The target is the UPF0225 protein SFUL_6445.

Target sequence: MSRRTSRPRQPAAAPQAPRITPASPCPCGLTATYGECCGRFHSGSAAAPTCEALMRSRYAAFVVRDAAYLLRTWHPETRPPGVDFDPAMRWTGLEILATTEGSAFHTTGTVTFRAHYTDDGRPDSLHEHSRFVRHEGAWVYATAVFVD

Starting binder sequence: DREEEMREELERRKRKFFRFLERSGIRERKRIAFALSLYRREVLERFEKKYGLDLSKVRKEFPENPEKRIGNGDRKSIERYLDEFIEKVLEEQ

Predicted structure:
Amino acid sequence: MSRRTSRPRQPAAAPQAPRITPASPCPCGLTATYGECCGRFHSGSAAAPTCEALMRSRYAAFVVRDAAYLLRTWHPETRPPGVDFDPAMRWTGLEILATTEGSAFHTTGTVTFRAHYTDDGRPDSLHEHSRFVRHEGAWVYATAVFVD
Amino acid sequence: DREEEMREELERRKRKFFRFLERSGIRERKRIAFALSLYRREVLERFEKKYGLDLSKVRKEFPENPEKRIGNGDRKSIERYLDEFIEKVLEEQ
Repeated sequence: MSRRTSRPRQPAAAPQAPRITPASPCPCGLTATYGECCGRFHSGSAAAPTCEALMRSRYAAFVVRDAAYLLRTWHPETRPPGVDFDPAMRWTGLEILATTEGSAFHTTGTVTFRAHYTDDGRPDSLHEHSRFVRHEGAWVYATAVFVD
Repeated sequence: DREEEMREELERRKRKFFRFLERSGIRERKRIAFALSLYRREVLERFEKKYGLDLSKVRKEFPENPEKRIGNGDRKSIERYLDEFIEKVLEEQ
């Protein structure tokens, strides 16, 4: 039944970033693979063309724990010195509730969303209103208001 | 019991508040105070509705702008503020 493993007992037990490959479904919830969806933004092959796309890509970056992407898509005025990922937290879904502006032709936009997660296995969610702006030609995350 | 349920909800909301600060990158004292004012408003409104409480004493003791009560905006000062707020809400049940 159970087998002894030759590996050191370790830490798949630690809440690590999921093993997302380019062929995996994109964590952002769109019906594309990660490589063809948010992975293109994470790799730098393309930039997010709208504030919704940026928001989805930043959610996916929290899922895969891509701190570099989060930092480079943060407005300089609000950018933290680094990003810490909570090991007790596992993201389980994203719902876009509303957007204002934020198209390829706008310079500002907002996204209201609910992100679902487990906290040590307990389901919970956050509800956030996020503001995005163009900074030097690219969409960046500017700030948010805590909704609940 | 009711007090335990309220404490669990208040502690859950405190954890979510700190997670919000981490995800948003908010570190400036004035912006933290604004975020706390929204947290405060939401807790008071929801708890008055859900539990039928009169939280006017909490509103008086914890003014809407907490900026002068959070030190330099450091985590310990924010947490102390939130713990004092939580205990005051629990006293009113």

All structures and effects on binding described here are computed predictions, not measurements.

## Candidate 1: K16S

With K16S, in the binder's first helix, predicted affinity is far lower than for the starting design, which remains the current lead. The lysine lies against target D124, forms a salt bridge with it and hydrogen bonds to the backbone of target S125. The serine variant cannot be placed reliably on the target, probably because a short, neutral side chain supplies neither the reach nor the charge.

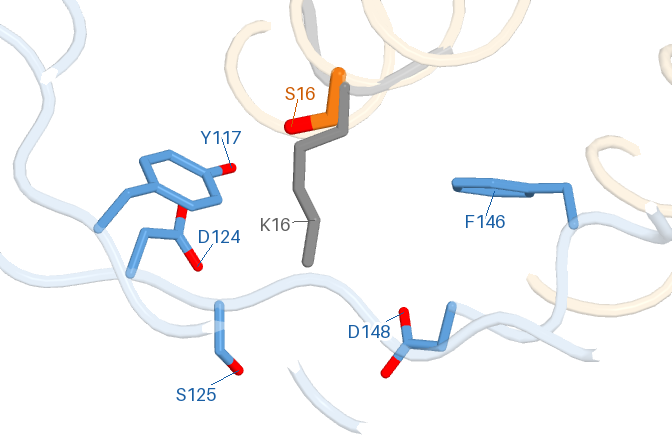
K16S overlaid on the lead's pose, with the old side chain gray, the new one orange and target residues, including D124 and S125, blue. Dashes in these pictures mark polar contacts in a single prediction; the discussion ignores those that don't recur across predictions.

## Candidate 2: S24I

S24I, at the end of helix 1, is predicted to bind much more weakly. Binder S24 hydrogen bonds to target W74 through its backbone, which isoleucine could also do in principle. Yet no dependable binding mode emerges, suggesting that the branched side chain is too bulky here.

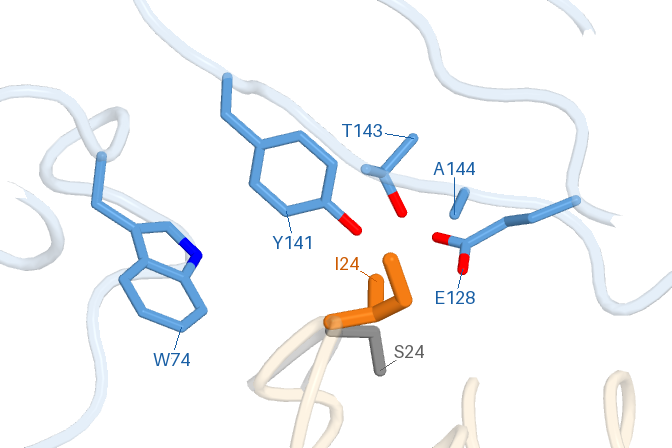
S24I overlaid on the lead's pose, near target W74, E128 and Y141.

## Candidate 3: R12T

The helix 1 mutation R12T reduces predicted binding. The arginine makes a salt bridge to target D124, the same aspartate that binder K16 engages. Threonine cannot pair with that charge, a likely cause of the decline, although the variant's placement is uncertain.

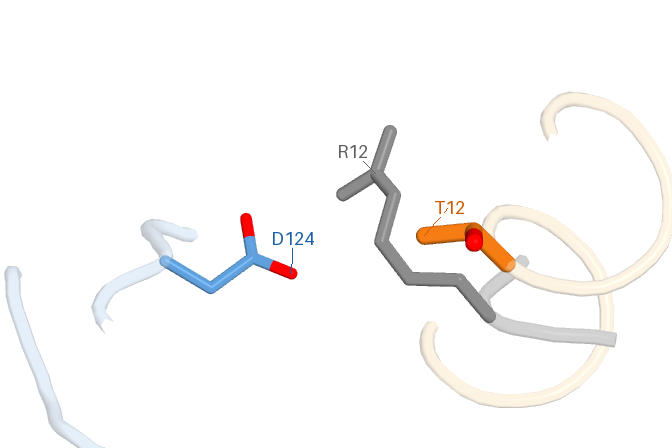
R12T beside target D124.

## Candidate 4: K16G and F17N

Together, K16G and F17N in helix 1 are strongly disfavored by the calculation, and the complex is poorly defined. Glycine removes the side chain that reaches target D124 and S125, and it also tends to destabilize helices. Binder F17 has no consistent target contact to lose. Its share of the effect cannot be separated in this pair.

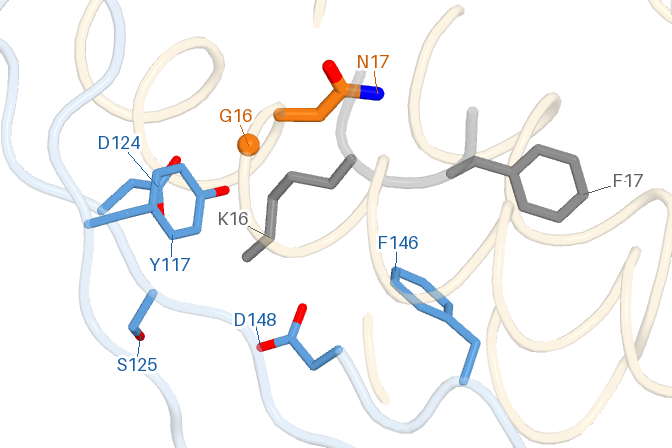
K16G and F17N overlaid on the lead's pose, with target D124, S125 and F146.

## Candidate 5: F17E

The F17E variant is expected to be a far weaker binder. Contacts do not explain this, since the phenylalanine has no regular partner on the target and the variant has no trustworthy pose. Glutamate might disturb the binder's own packing, or bring unwelcome negative charge toward an acidic surface.

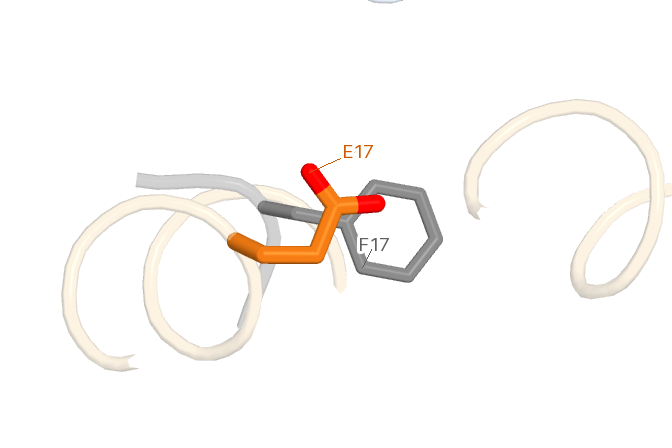
F17E, with no target residue near enough to be drawn.

## Candidate 6: S24R

Predicted affinity falls sharply with S24R. The lead's backbone hydrogen bond to target W74 gives way to an uncertain arrangement of the two chains. Arginine and isoleucine differ greatly in chemistry but are both larger than serine, which points to size as the shared problem.

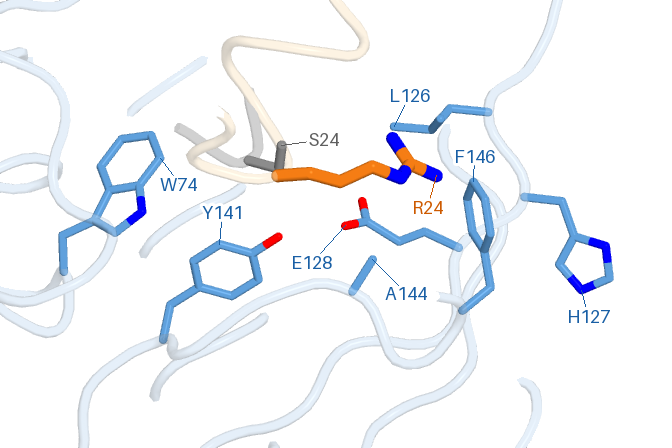
S24R among target W74, E128, Y141 and F146.

## Candidate 7: K16Y

K16Y greatly reduces predicted binding. Tyrosine is long and can donate a hydrogen bond, but it cannot replace lysine's salt bridge to target D124, and no convincing pose is found. Serine, glycine and tyrosine all lack a positive charge, so charge is plausibly what this position needs.

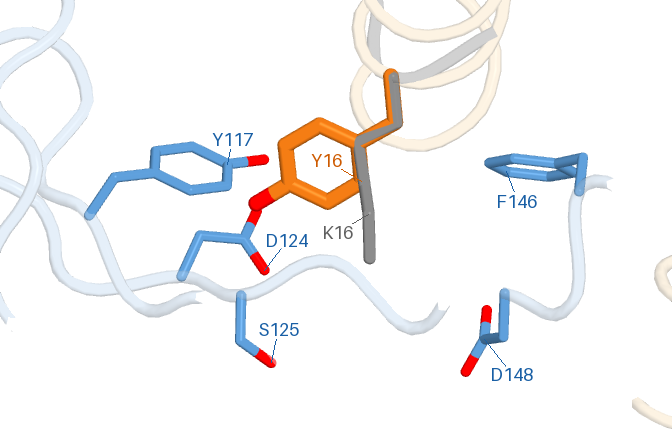
K16Y overlaid on the lead's pose, near target D124, S125 and D148.

## Candidate 8: S24L

The calculation heavily disfavors S24L. Where serine sits with its backbone bonded to target W74, leucine yields no reliable contacts to inspect. Leucine is a good helix former, so crowding seems a better explanation than a weakened helix.

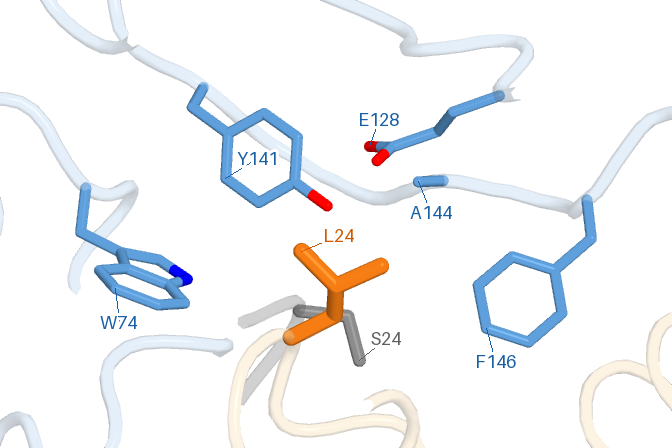
S24L with target W74, E128, Y141 and A144.

## Candidate 9: R13Y

R13Y, in helix 1, is predicted to bind more weakly, so the starting design is still the current lead. The mutation removes a salt bridge to target D148 and leaves the binding geometry in doubt. As at binder positions 12 and 16, a positive side chain appears useful opposite an aspartate.

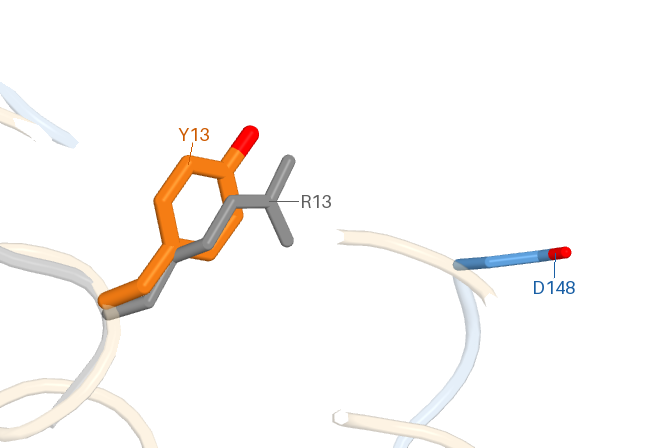
R13Y beside target D148.

## Candidate 10: R23F

With R23F, near the end of helix 1, predicted affinity is far higher, and this candidate becomes the current lead. The arginine rests against target F62, W91 and L126, a hydrophobic patch where it finds no salt bridge. Phenylalanine keeps these neighbors and also reaches target M55, F113 and E128. Burying an unpaired charge is costly because it must shed water, so a nonpolar side chain probably suits the site much better.

Other binder residues gain contacts too: K16 packs against target L126, R19 against target D86, and the S24 backbone hydrogen bonds to target Y141.

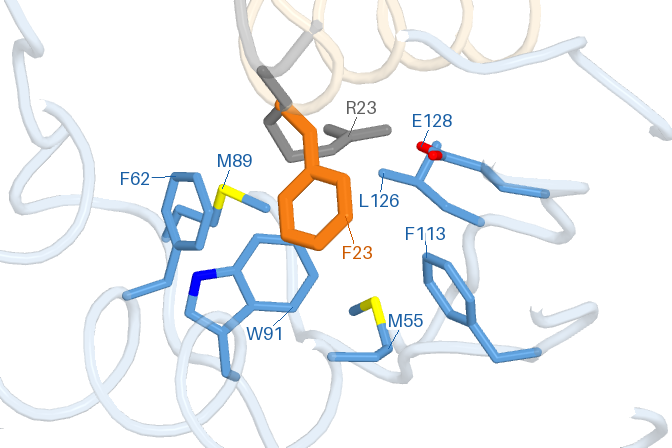
R23F among target M55, F62, W91, F113 and L126.

## Candidate 11: G25F

G25F, in the loop after helix 1, leaves predicted binding essentially unchanged and is not kept. Glycine only grazes target W74 and T78, whereas phenylalanine lies against W74, R79, P80 and P81. Binder S24 gains a hydrogen bond to target E128, while binder F23 loses touch with target M55. These changes may offset one another, and a larger contact surface need not be a better one.

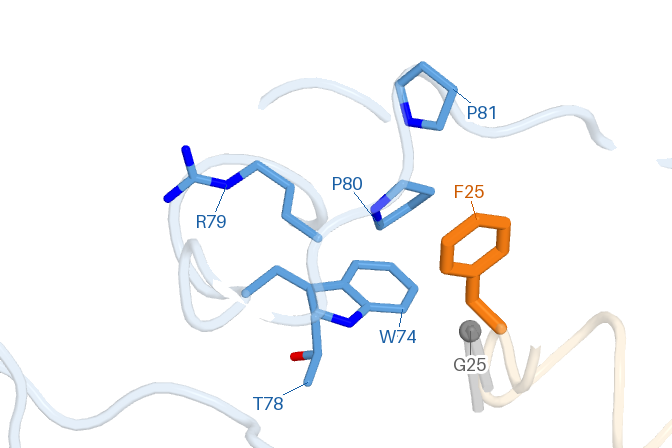
G25F beside target W74, T78, R79, P80 and P81.

## Candidate 12: F23I

Predicted affinity is about the same with F23I, and the current lead keeps F23. Isoleucine retains only target F62 and W91 among the ring's partners, and the backbone bond from binder S24 to target Y141 disappears. This tolerance suggests that R23F helps mainly by replacing a charge with a hydrophobic group, with no strict need for an aromatic ring.

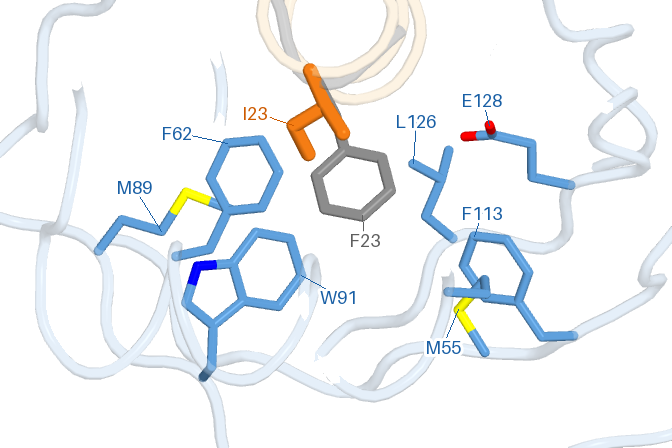
F23I among target F62, W91, F113 and L126.

## Candidate 13: S24L

Made in the lead that carries F23, S24L is again expected to give a much weaker binder. The serine backbone here bonds to target Y141, while the leucine variant has no well-defined position on the target. Better packing next door apparently does not make room for a larger residue.

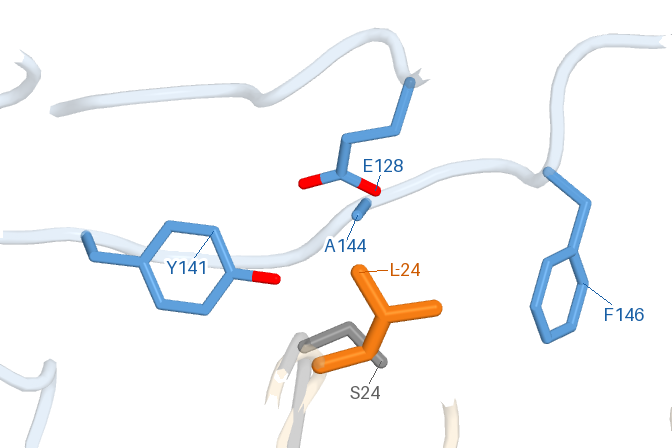
S24L near target E128, Y141, A144 and F146.

## Candidate 14: I26W and R31H

Combining I26W in the loop with R31H in helix 2 lowers predicted affinity. Isoleucine only brushes target T143 and A144, whereas tryptophan hydrogen bonds to the former and packs against the latter. Histidine, however, gives up the arginine's contact with T143. Binder R19 also loses its packing against target D86, as does binder F20 against target V145. The losses seem to outweigh the gains, though either mutation could be responsible.

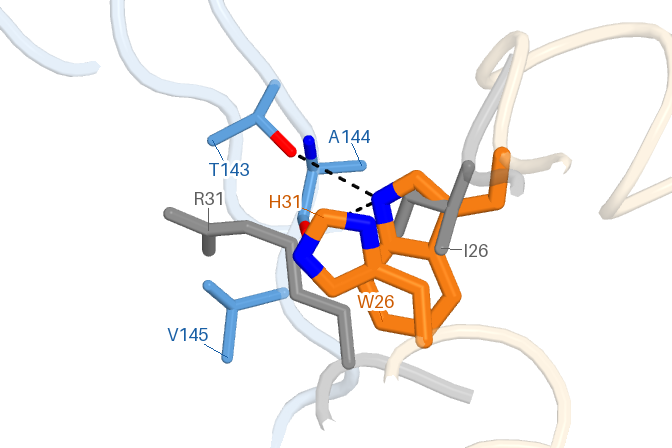
I26W and R31H with target T143, A144 and V145.

## Candidate 15: Y39F and E42V

The candidate with Y39F and E42V, both in helix 2, is predicted to bind more tightly and becomes the current lead. Tyrosine hardly reaches target F146, but phenylalanine, lacking the hydroxyl, packs against it. Glutamate holds a negative charge near target D148, whereas neutral valine makes only light contact with V147 and D148.

Binder K16 and R46 gain salt bridges to target D148, and binder F17 now meets target F146. Relief of repulsion and better aromatic packing are both plausible causes, and neither mutation is tested alone.

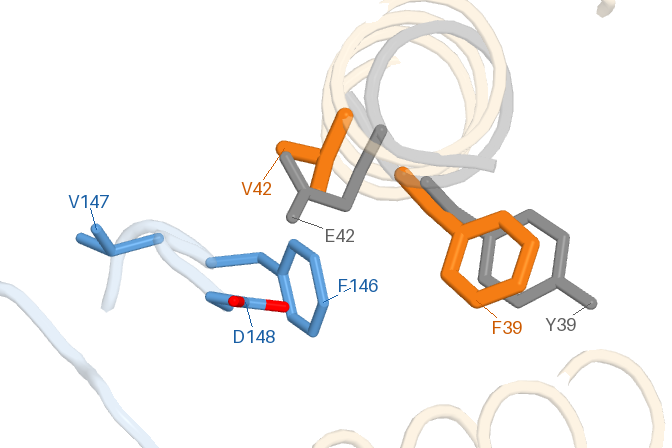
Y39F and E42V with target F146, V147 and D148.

## Candidate 16: S24L

In this new background, S24L still reduces predicted binding by a wide margin. This time its contacts can be read: leucine presses against target E128 and A144 in place of serine's backbone bond to Y141. Binder R27 gains a hydrogen bond to the backbone of target G82, but binder F20 loses target A144 and V145, and binder F17 loses target F146. The larger side chain may be wedging helix 1 away from this strand, which would fit the other mutations at position 24.

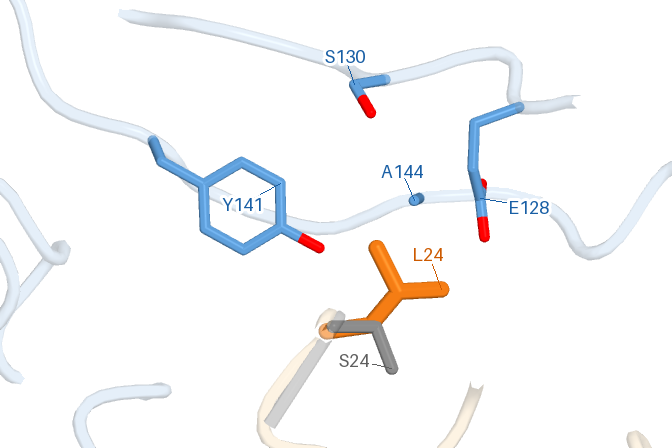
S24L beside target E128, S130, Y141 and A144.

## Candidate 17: R19K

R19K, in helix 1, makes no appreciable difference to predicted affinity and is not carried forward. Arginine forms a salt bridge with target D86 and lies against M89 and Y117. Lysine preserves all of this and adds packing and a salt bridge with target D119. Either long, positive side chain appears adequate.

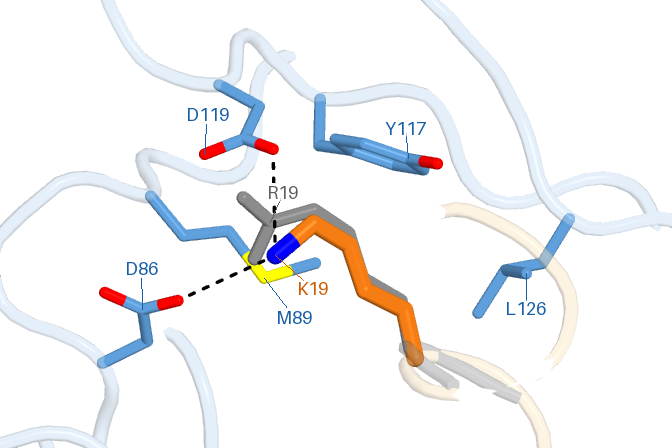
R19K among target D86, M89, Y117 and D119.

## Candidate 18: A35N

A35N, in helix 2, improves predicted binding and joins the current lead. Alanine makes only marginal contact with target F146, while asparagine packs against it and hydrogen bonds to its backbone. An amide is well suited to an available backbone group on a strand, which probably accounts for the gain. Nearby, binder R31 trades its hydrogen bond to target T143 for a packing contact.

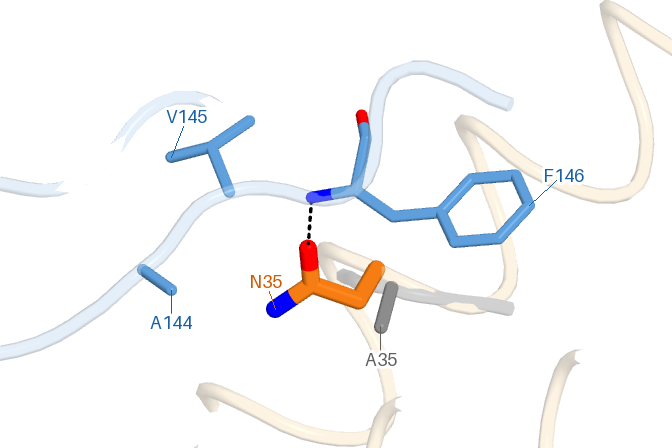
A35N beside target A144, V145 and F146.

## The resulting design

The best design overall carries R23F, A35N, Y39F and E42V. Its predicted affinity is far higher than that of the starting design, and its interface is modelled with confidence.

Final binder sequence: DREEEMREELERRKRKFFRFLEFSGIRERKRIAFNLSLFRRVVLERFEKKYGLDLSKVRKEFPENPEKRIGNGDRKSIERYLDEFIEKVLEEQ

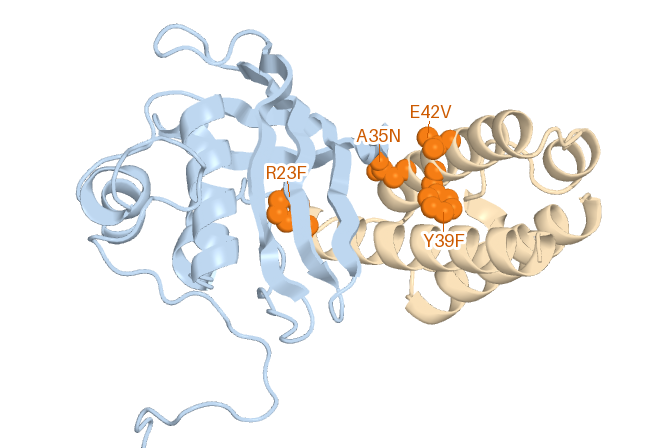
The final complex, with the target pale blue, the binder pale orange and side chains that differ from the start as orange spheres.

## What this target wants from a binder

The predictions favor positive side chains along binder helix 1, facing the target's aspartates: R12 and K16 at D124, R13 and K16 at D148, and arginine or lysine at position 19 near D86 and D119. They also favor a hydrophobic residue at binder position 23, where phenylalanine and isoleucine serve about equally against target F62 and W91.

Target F146 is the other focus of packing, surrounded by binder F17, F20, L38 and F39, with N35 bonding to its backbone. A neutral residue at binder position 42 is favored in combination with F39, alongside a salt bridge from binder R46 to target D148.

On the binder, the calculation argues against removing the charges at positions 12, 13 and especially 16, placing glutamate at 17, burying arginine at 23, or pairing W26 with H31. Position 24 is best kept small, since every larger residue tried in place of serine sharply lowers predicted affinity.